The target is a DUF6966 domain-containing protein from Streptosporangiales.

Target sequence (residues unprefixed): MAAPSEEDRVRRVLHALIELLERAGEPHASYAEGLRRLDSQVEEAHDRDSPELLQYAIRHILSLNGGMGSFRDVVLMNAQGVLPEQDEFYELRGQLFEAARDELR

Starting antibody Fv (heavy chain H:, light chain L:, each numbered sequentially): VH: EVQLVESGGGLVQPGGSLRLSCAASGFTISDSVMNWVRQAPGKGLEWVGEIRDVLGVVTTHYAESVKGRFTISRDDSKNSLYLQMNSLKTEDTAVYYCARWNSYDFFLDDDEGSKEPWGQGTTVTVSS VL: DIVMTQTPLSLSVTPGQPASISCKSSQSVVSDGYDTYLNWVLQKPGQSPQRLIYEASYRASGVPDRFSGSGSGTDFTLKISRVEAEDVGVYYCMQNYDAPTFGQGTKLEIK

Every structure and outcome here comes from computational prediction, with nothing measured in a lab.

Q: Step 1 pairs H:R52S with L:D98Y. H:Arg52 hydrogen-bonds to the backbone of the target's Met68 and rests against Gly69 and Ser70, while L:Asp98 only grazes Met68. What happens?

A: The variant ranks far lower, so the starting design remains the baseline. No reliable pose emerges to show new contacts. Losing the arginine's hold on this target loop is a plausible cause, though the bulky tyrosine may contribute.

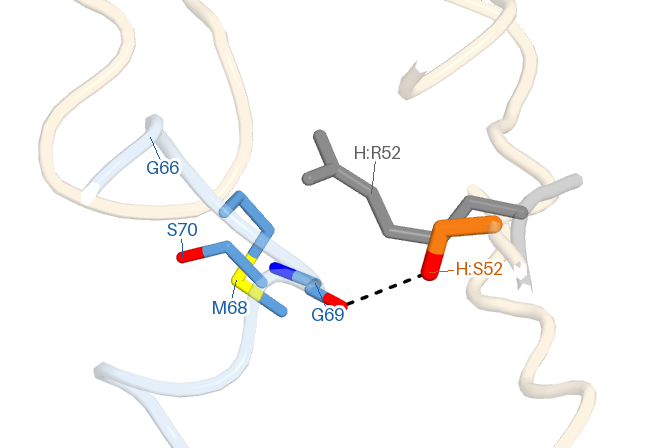
H:R52S, with the old side chain in gray, the new one in orange, and target Gly66, Met68, Gly69 and Ser70 in blue. In every panel, a dashed line is a polar contact in that particular model; the text follows the consensus of the predictions, so the two can differ.

Q: Step 2 makes H:D105K and H:F106Y in CDR-H3, where neither original residue keeps steady contact with the target. Do they matter?

A: The pair is predicted to bind better and becomes the baseline. H:Tyr106 now lies against Leu62, while H:Lys105 has no stable partner, and some contacts elsewhere with Arg59 and Met68 drop out. The tyrosine's packing or the charge reversal could be responsible.

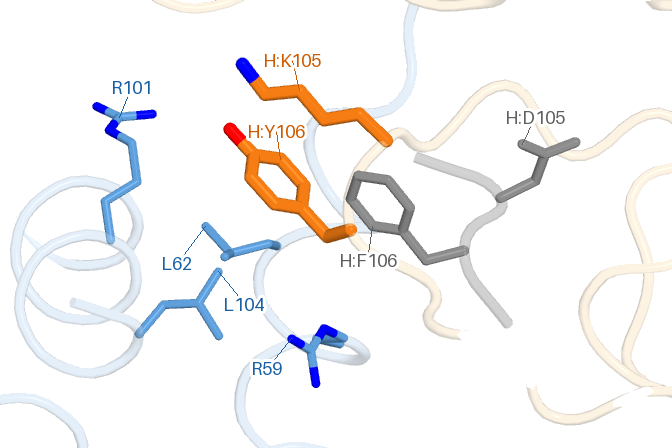
H:F106Y and H:D105K near target Arg59, Leu62, Arg101 and Leu104, with the old binder laid onto the new pose.

Q: H:Tyr106 touches Leu62, and L:Asp35 in CDR-L1 hydrogen-bonds to Asn65. How does step 3, H:Y106I with L:D35W, fare?

A: It comes out behind in the prediction and is dropped. The tryptophan spreads over Leu62, Asn65 and Arg101, but the hydrogen bond is gone and the isoleucine makes no lasting contact. The added surface apparently fails to repay those losses.

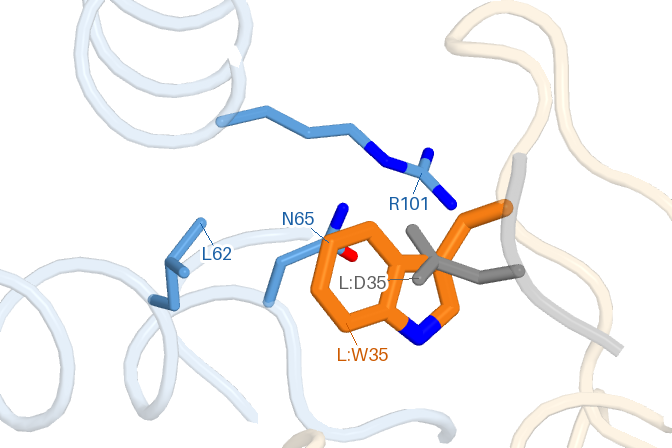
L:D35W beside target Leu62, Asn65 and Arg101.

Q: Step 4 combines H:R52H and L:Y37E. The CDR-H2 arginine holds the stretch from Met68 to Ser70, while the CDR-L1 tyrosine hydrogen-bonds to Asn65 and touches Gly67. What is the effect?

A: Predicted affinity is lower, and the baseline stands. The histidine bonds to the Gly69 backbone without the arginine's packing, and the glutamate only skims Asn65, Gly67 and Arg72. Both shorter side chains probably cover the loop less well.

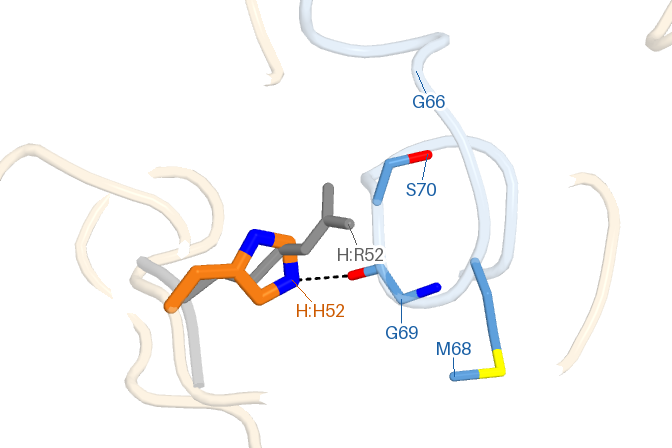
H:R52H with target Gly66, Met68, Gly69 and Ser70.

Q: H:Leu55 in CDR-H2 nestles among Tyr31, Gly34, Leu35, Leu64 and Phe71, while L:Asp98 in CDR-L3 brushes Met68. What do H:L55Y and L:D98N do in step 5?

A: The design is predicted to bind far worse and is set aside. The tyrosine keeps Gly34 and Leu64 and reaches Leu38, but loses Tyr31, Leu35 and Phe71. The asparagine stays peripheral, so the likelier cause is a long, polar-tipped ring fitting poorly in a hydrophobic pocket.

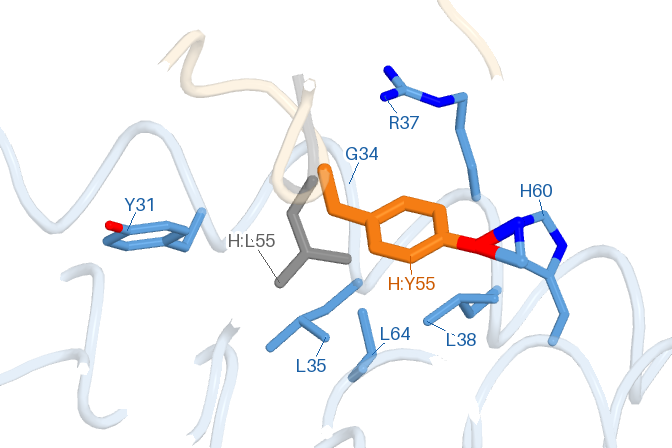
H:L55Y among target Tyr31, Gly34, Leu35, Arg37, Leu38, His60 and Leu64.

Q: Step 6 is a single substitution in CDR-L3, L:Y97D. The tyrosine has a backbone hydrogen bond with Arg72. How does aspartate compare?

A: It ranks higher and joins the baseline. The backbone bond survives, and the carboxylate adds a salt bridge to Arg72. With nothing else substituted, this charge pairing is the likely explanation.

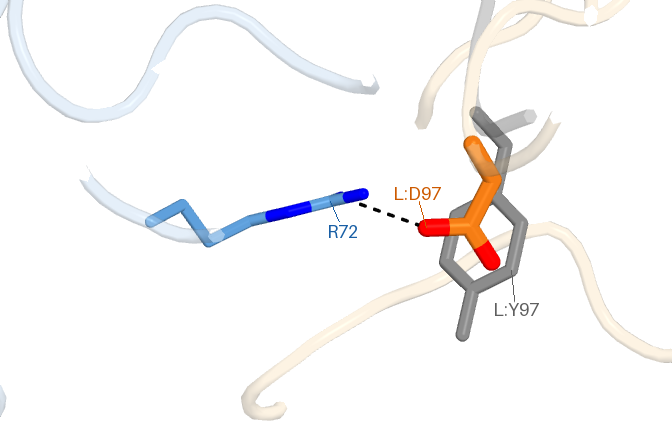
L:Y97D next to target Arg72.

Q: Next door, L:Asp98 still has only a glancing contact with Met68. What does step 7, L:D98S alone, change?

A: Predicted affinity is about the same, so the aspartate stays. Serine is just as marginal at Met68, although H:Phe107 regains contact with Arg59. The negative charge here seems dispensable.

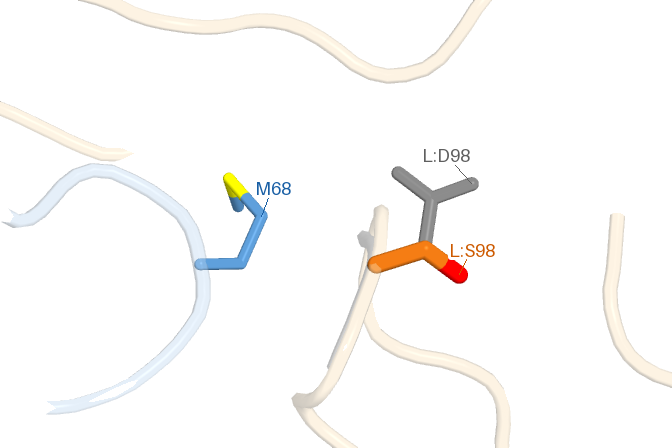
L:D98S next to target Met68.

Q: Step 8 puts H:E50M and H:G56R into CDR-H2. The glutamate hardly reaches Met68 and Gly69, and the glycine sits at the edge of Arg37. How does the pair rank?

A: It ranks lower, and neither substitution is kept. The methionine meets Met68, but framework residue H:Trp47 loses its own contact there, while H:Ser103 picks up Gly66. The new arginine presses against Arg37, so repulsion between positive charges is a reasonable suspect.

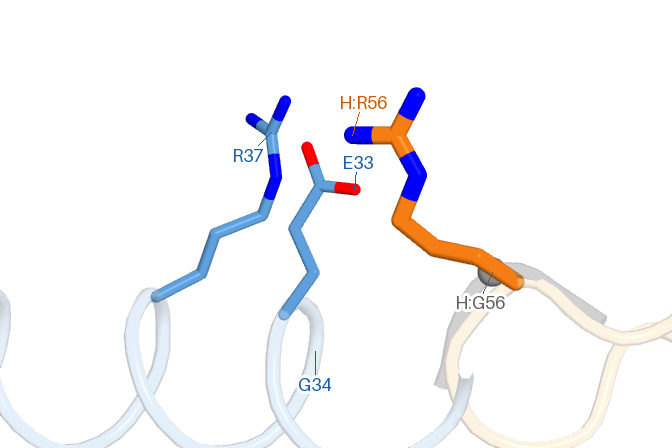
H:G56R near target Glu33, Gly34 and Arg37.

Q: In CDR-H3, H:Tyr104 hydrogen-bonds to the Ser63 backbone and lies along Ser63, Asn65 and Gly66, while H:Leu108 has no regular partner. What follows from H:Y104S and H:L108I in step 9?

A: This variant comes out ahead in the prediction and is carried forward. The serine merely grazes Ser63, and the isoleucine makes no steady contact. However, H:Phe107 now settles against Arg59 and His60, and L:Tyr37 gains a hydrogen bond to the Asn65 backbone. Removing a bulky ring may let other residues seat better, though neither substitution is tested alone.

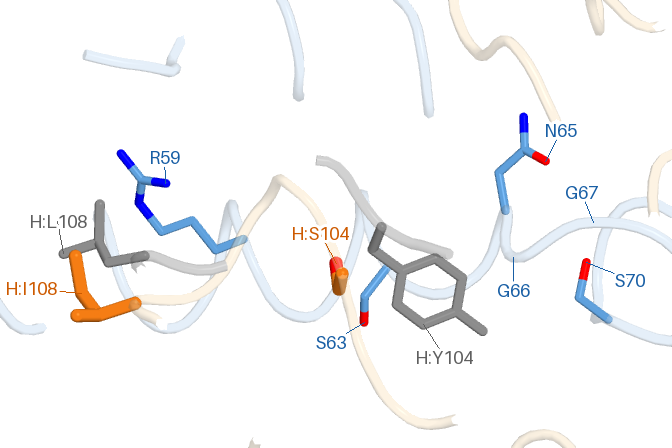
H:Y104S and H:L108I with target Arg59, Ser63, Asn65, Gly66, Gly67 and Ser70.

Q: Step 10 is L:D97R, replacing the aspartate that holds Arg72 through a salt bridge and a backbone hydrogen bond. What is the result?

A: The design is predicted to bind worse, so aspartate remains. Both links vanish, the arginine only brushes Gly67, Met68 and Arg72, and L:Pro100 loses touch with Met68. Together with step 6, this suggests a preference for negative charge opposite Arg72.

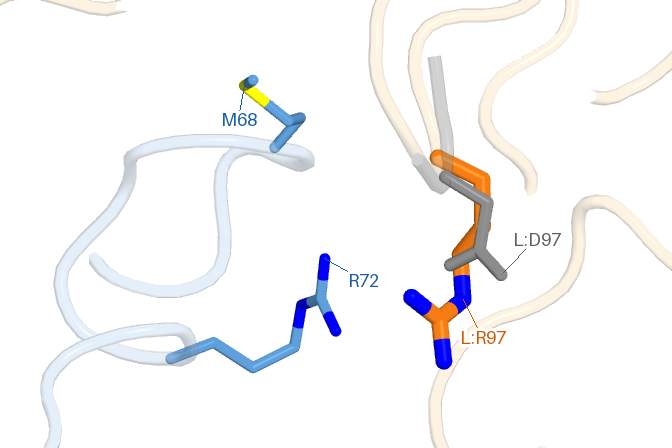
L:D97R beside target Met68 and Arg72.

Q: H:Arg52 still holds Met68 through Ser70. H:Tyr106 by now has a backbone hydrogen bond with Arg59 and leans on Arg59, Leu62 and Leu104. Where do H:R52Y and H:Y106Q land in step 11?

A: They fall far behind in the prediction and are discarded. The pose is too uncertain to read contacts from. Every variant lacking H:Arg52 has ranked lower, which points to its importance, but each also carries a second substitution.

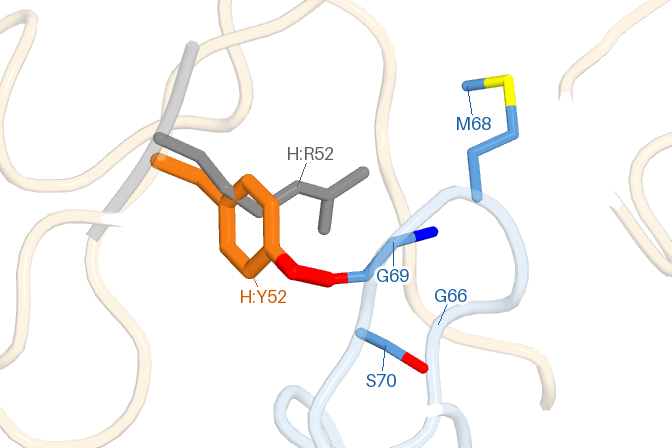
H:R52Y with target Gly66, Met68, Gly69 and Ser70.

Q: Step 12 makes L:S31W and L:Y37N in CDR-L1. The serine hydrogen-bonds to Arg72, and the tyrosine covers Asn65 through Gly67, with hydrogen bonds at both ends. What happens?

A: The variant ranks about level, leaving the baseline in place. The asparagine scarcely reaches Gly67 and Arg72, but the tryptophan rests on Asn65 and Arg72, and L:Asp32 forms a salt bridge with Arg101. These gains may offset the missing tyrosine.

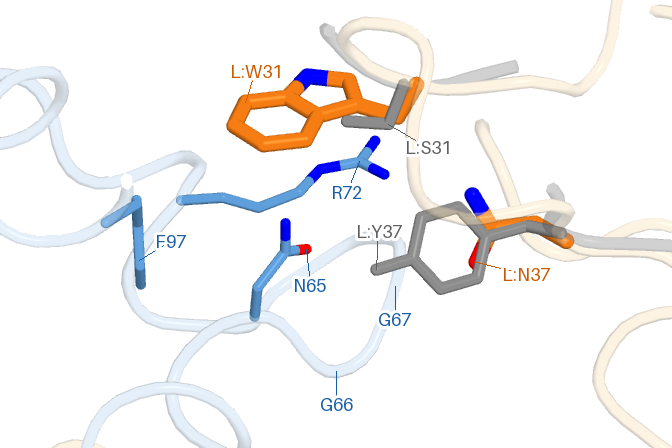
L:Y37N and L:S31W near target Asn65, Gly66, Gly67, Arg72 and Phe97.

Q: Step 13 changes that same tyrosine with L:Y37W, and adds H:K105D where the lysine lightly touches Arg59. How does this combination do?

A: Predicted affinity is far lower, and the pair is rejected. Tryptophan covers Asn65 through Gly67 without the hydrogen bonds, although L:Asp32 gains one to Asn65. H:Asp105 has no steady contact, H:Tyr106 loses its backbone bond with Arg59, and H:Phe107 slips off that residue. The charge reversal may unsettle CDR-H3, consistent with step 2, and the larger ring may also fit poorly.

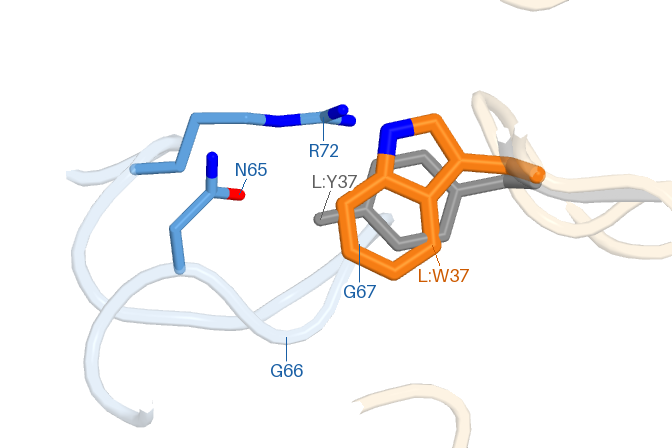
L:Y37W beside target Asn65, Gly66, Gly67 and Arg72.

Q: L:Ser31 hydrogen-bonds to Arg72, and L:Asp98 skims Met68. What comes of L:S31Y with L:D98S in step 14?

A: The prediction is essentially unchanged, as is the baseline. The tyrosine lies against Asn65 and Arg72, the new serine stays on the fringe of Met68 and Arg72, and L:Pro100 leaves Met68. Trading a hydrogen bond for aromatic packing looks roughly even.

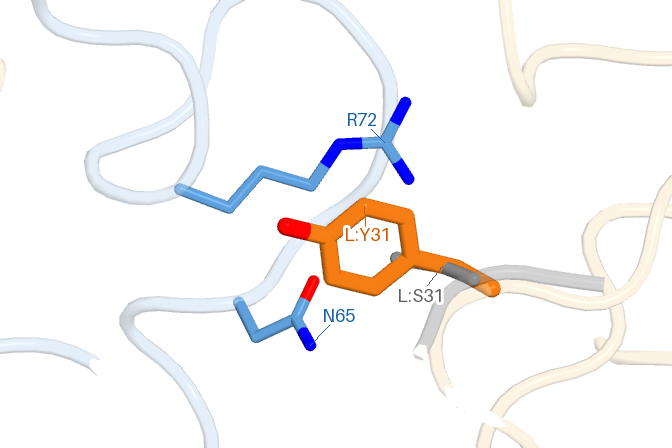
L:S31Y with target Asn65 and Arg72.

Q: Step 15 again replaces the serine bonded to Arg72 with L:S31Y, adding H:S114L at a CDR-H3 position without steady target contact. Does the ranking move?

A: It stays about the same, and neither substitution is adopted. The tyrosine meets Asn65 and Arg72, and L:Asp32 pairs with Arg101. The leucine finds no partner, so it probably adds little.

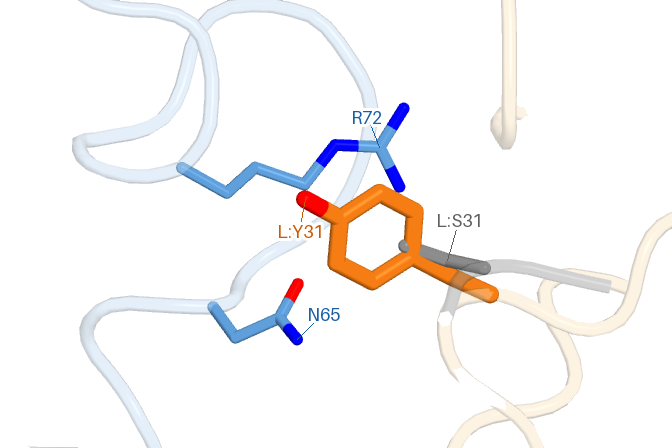
L:S31Y near target Asn65 and Arg72.

Q: Step 16 couples L:S31Y, at the same Arg72 contact, with H:K115L, where the CDR-H3 lysine has no consistent contact. What is the effect?

A: The variant is predicted to bind about as well, and the baseline holds. The leucine stays unengaged, while the tyrosine's packing and the L:Asp32 salt bridge to Arg101 recur. The contacts do not explain why that bridge brings no net gain.

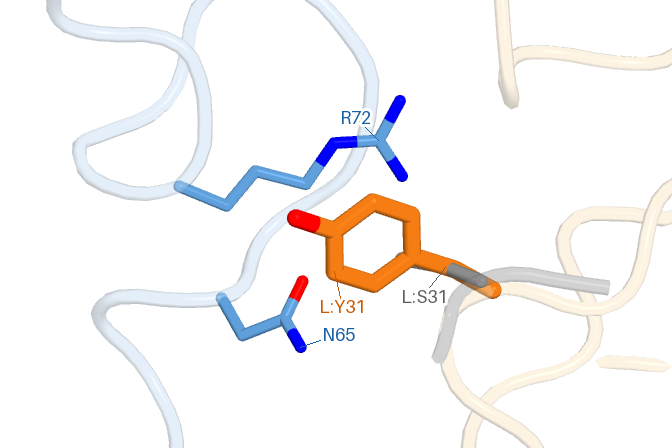
L:S31Y alongside target Asn65 and Arg72.

The best design overall is the baseline from step 9, carrying H:Y104S, H:D105K, H:F106Y, H:L108I and L:Y97D. It is predicted to bind far better than the start, with a confidently modelled interface.

Final sequence: VH: EVQLVESGGGLVQPGGSLRLSCAASGFTISDSVMNWVRQAPGKGLEWVGEIRDVLGVVTTHYAESVKGRFTISRDDSKNSLYLQMNSLKTEDTAVYYCARWNSSKYFIDDDEGSKEPWGQGTTVTVSS VL: DIVMTQTPLSLSVTPGQPASISCKSSQSVVSDGYDTYLNWVLQKPGQSPQRLIYEASYRASGVPDRFSGSGSGTDFTLKISRVEAEDVGVYYCMQNDDAPTFGQGTKLEIK

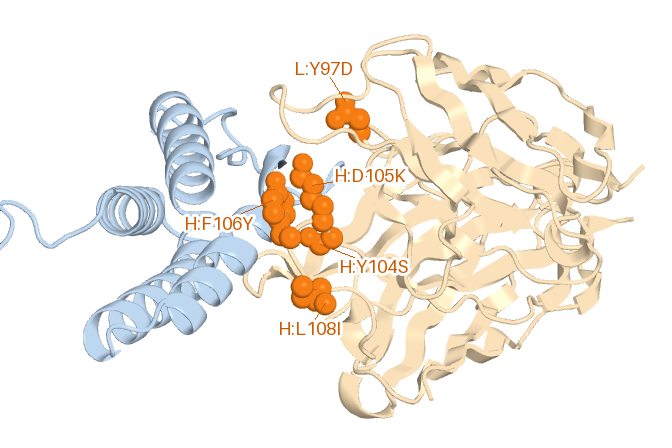
The final complex, with the target in pale blue, the binder in pale orange, and side chains that differ from the start as orange spheres.

So what does this target want? The predictions favor a binder that grips the loop from Asn65 to Ser70, whose glycines leave backbone accessible. H:Arg52 and L:Tyr37 supply hydrogen bonds and packing there, L:Asn96 bonds to the Met68 backbone, and H:Trp47, H:His61 and L:Pro100 surround that methionine.

Around the loop, they favor a compact hydrophobic side chain like H:Leu55 in the pocket by Tyr31 and Phe71, and the aromatics H:Tyr106 and H:Phe107 on the helix bearing Arg59, probably helped by a small H:Ser104 and a positive H:Lys105. The cleanest evidence supports an acidic L:Asp97 opposite Arg72.

The predictions argue against positive charge facing Arg72 and, less certainly because the substitutions come in pairs, against positive charge by Arg37, replacing H:Arg52, or enlarging H:Leu55 or L:Tyr37. L:Ser31, H:Ser114 and H:Lys115 tolerate the substitutions tried, and L:Asp98 accepts serine, all without predicted benefit.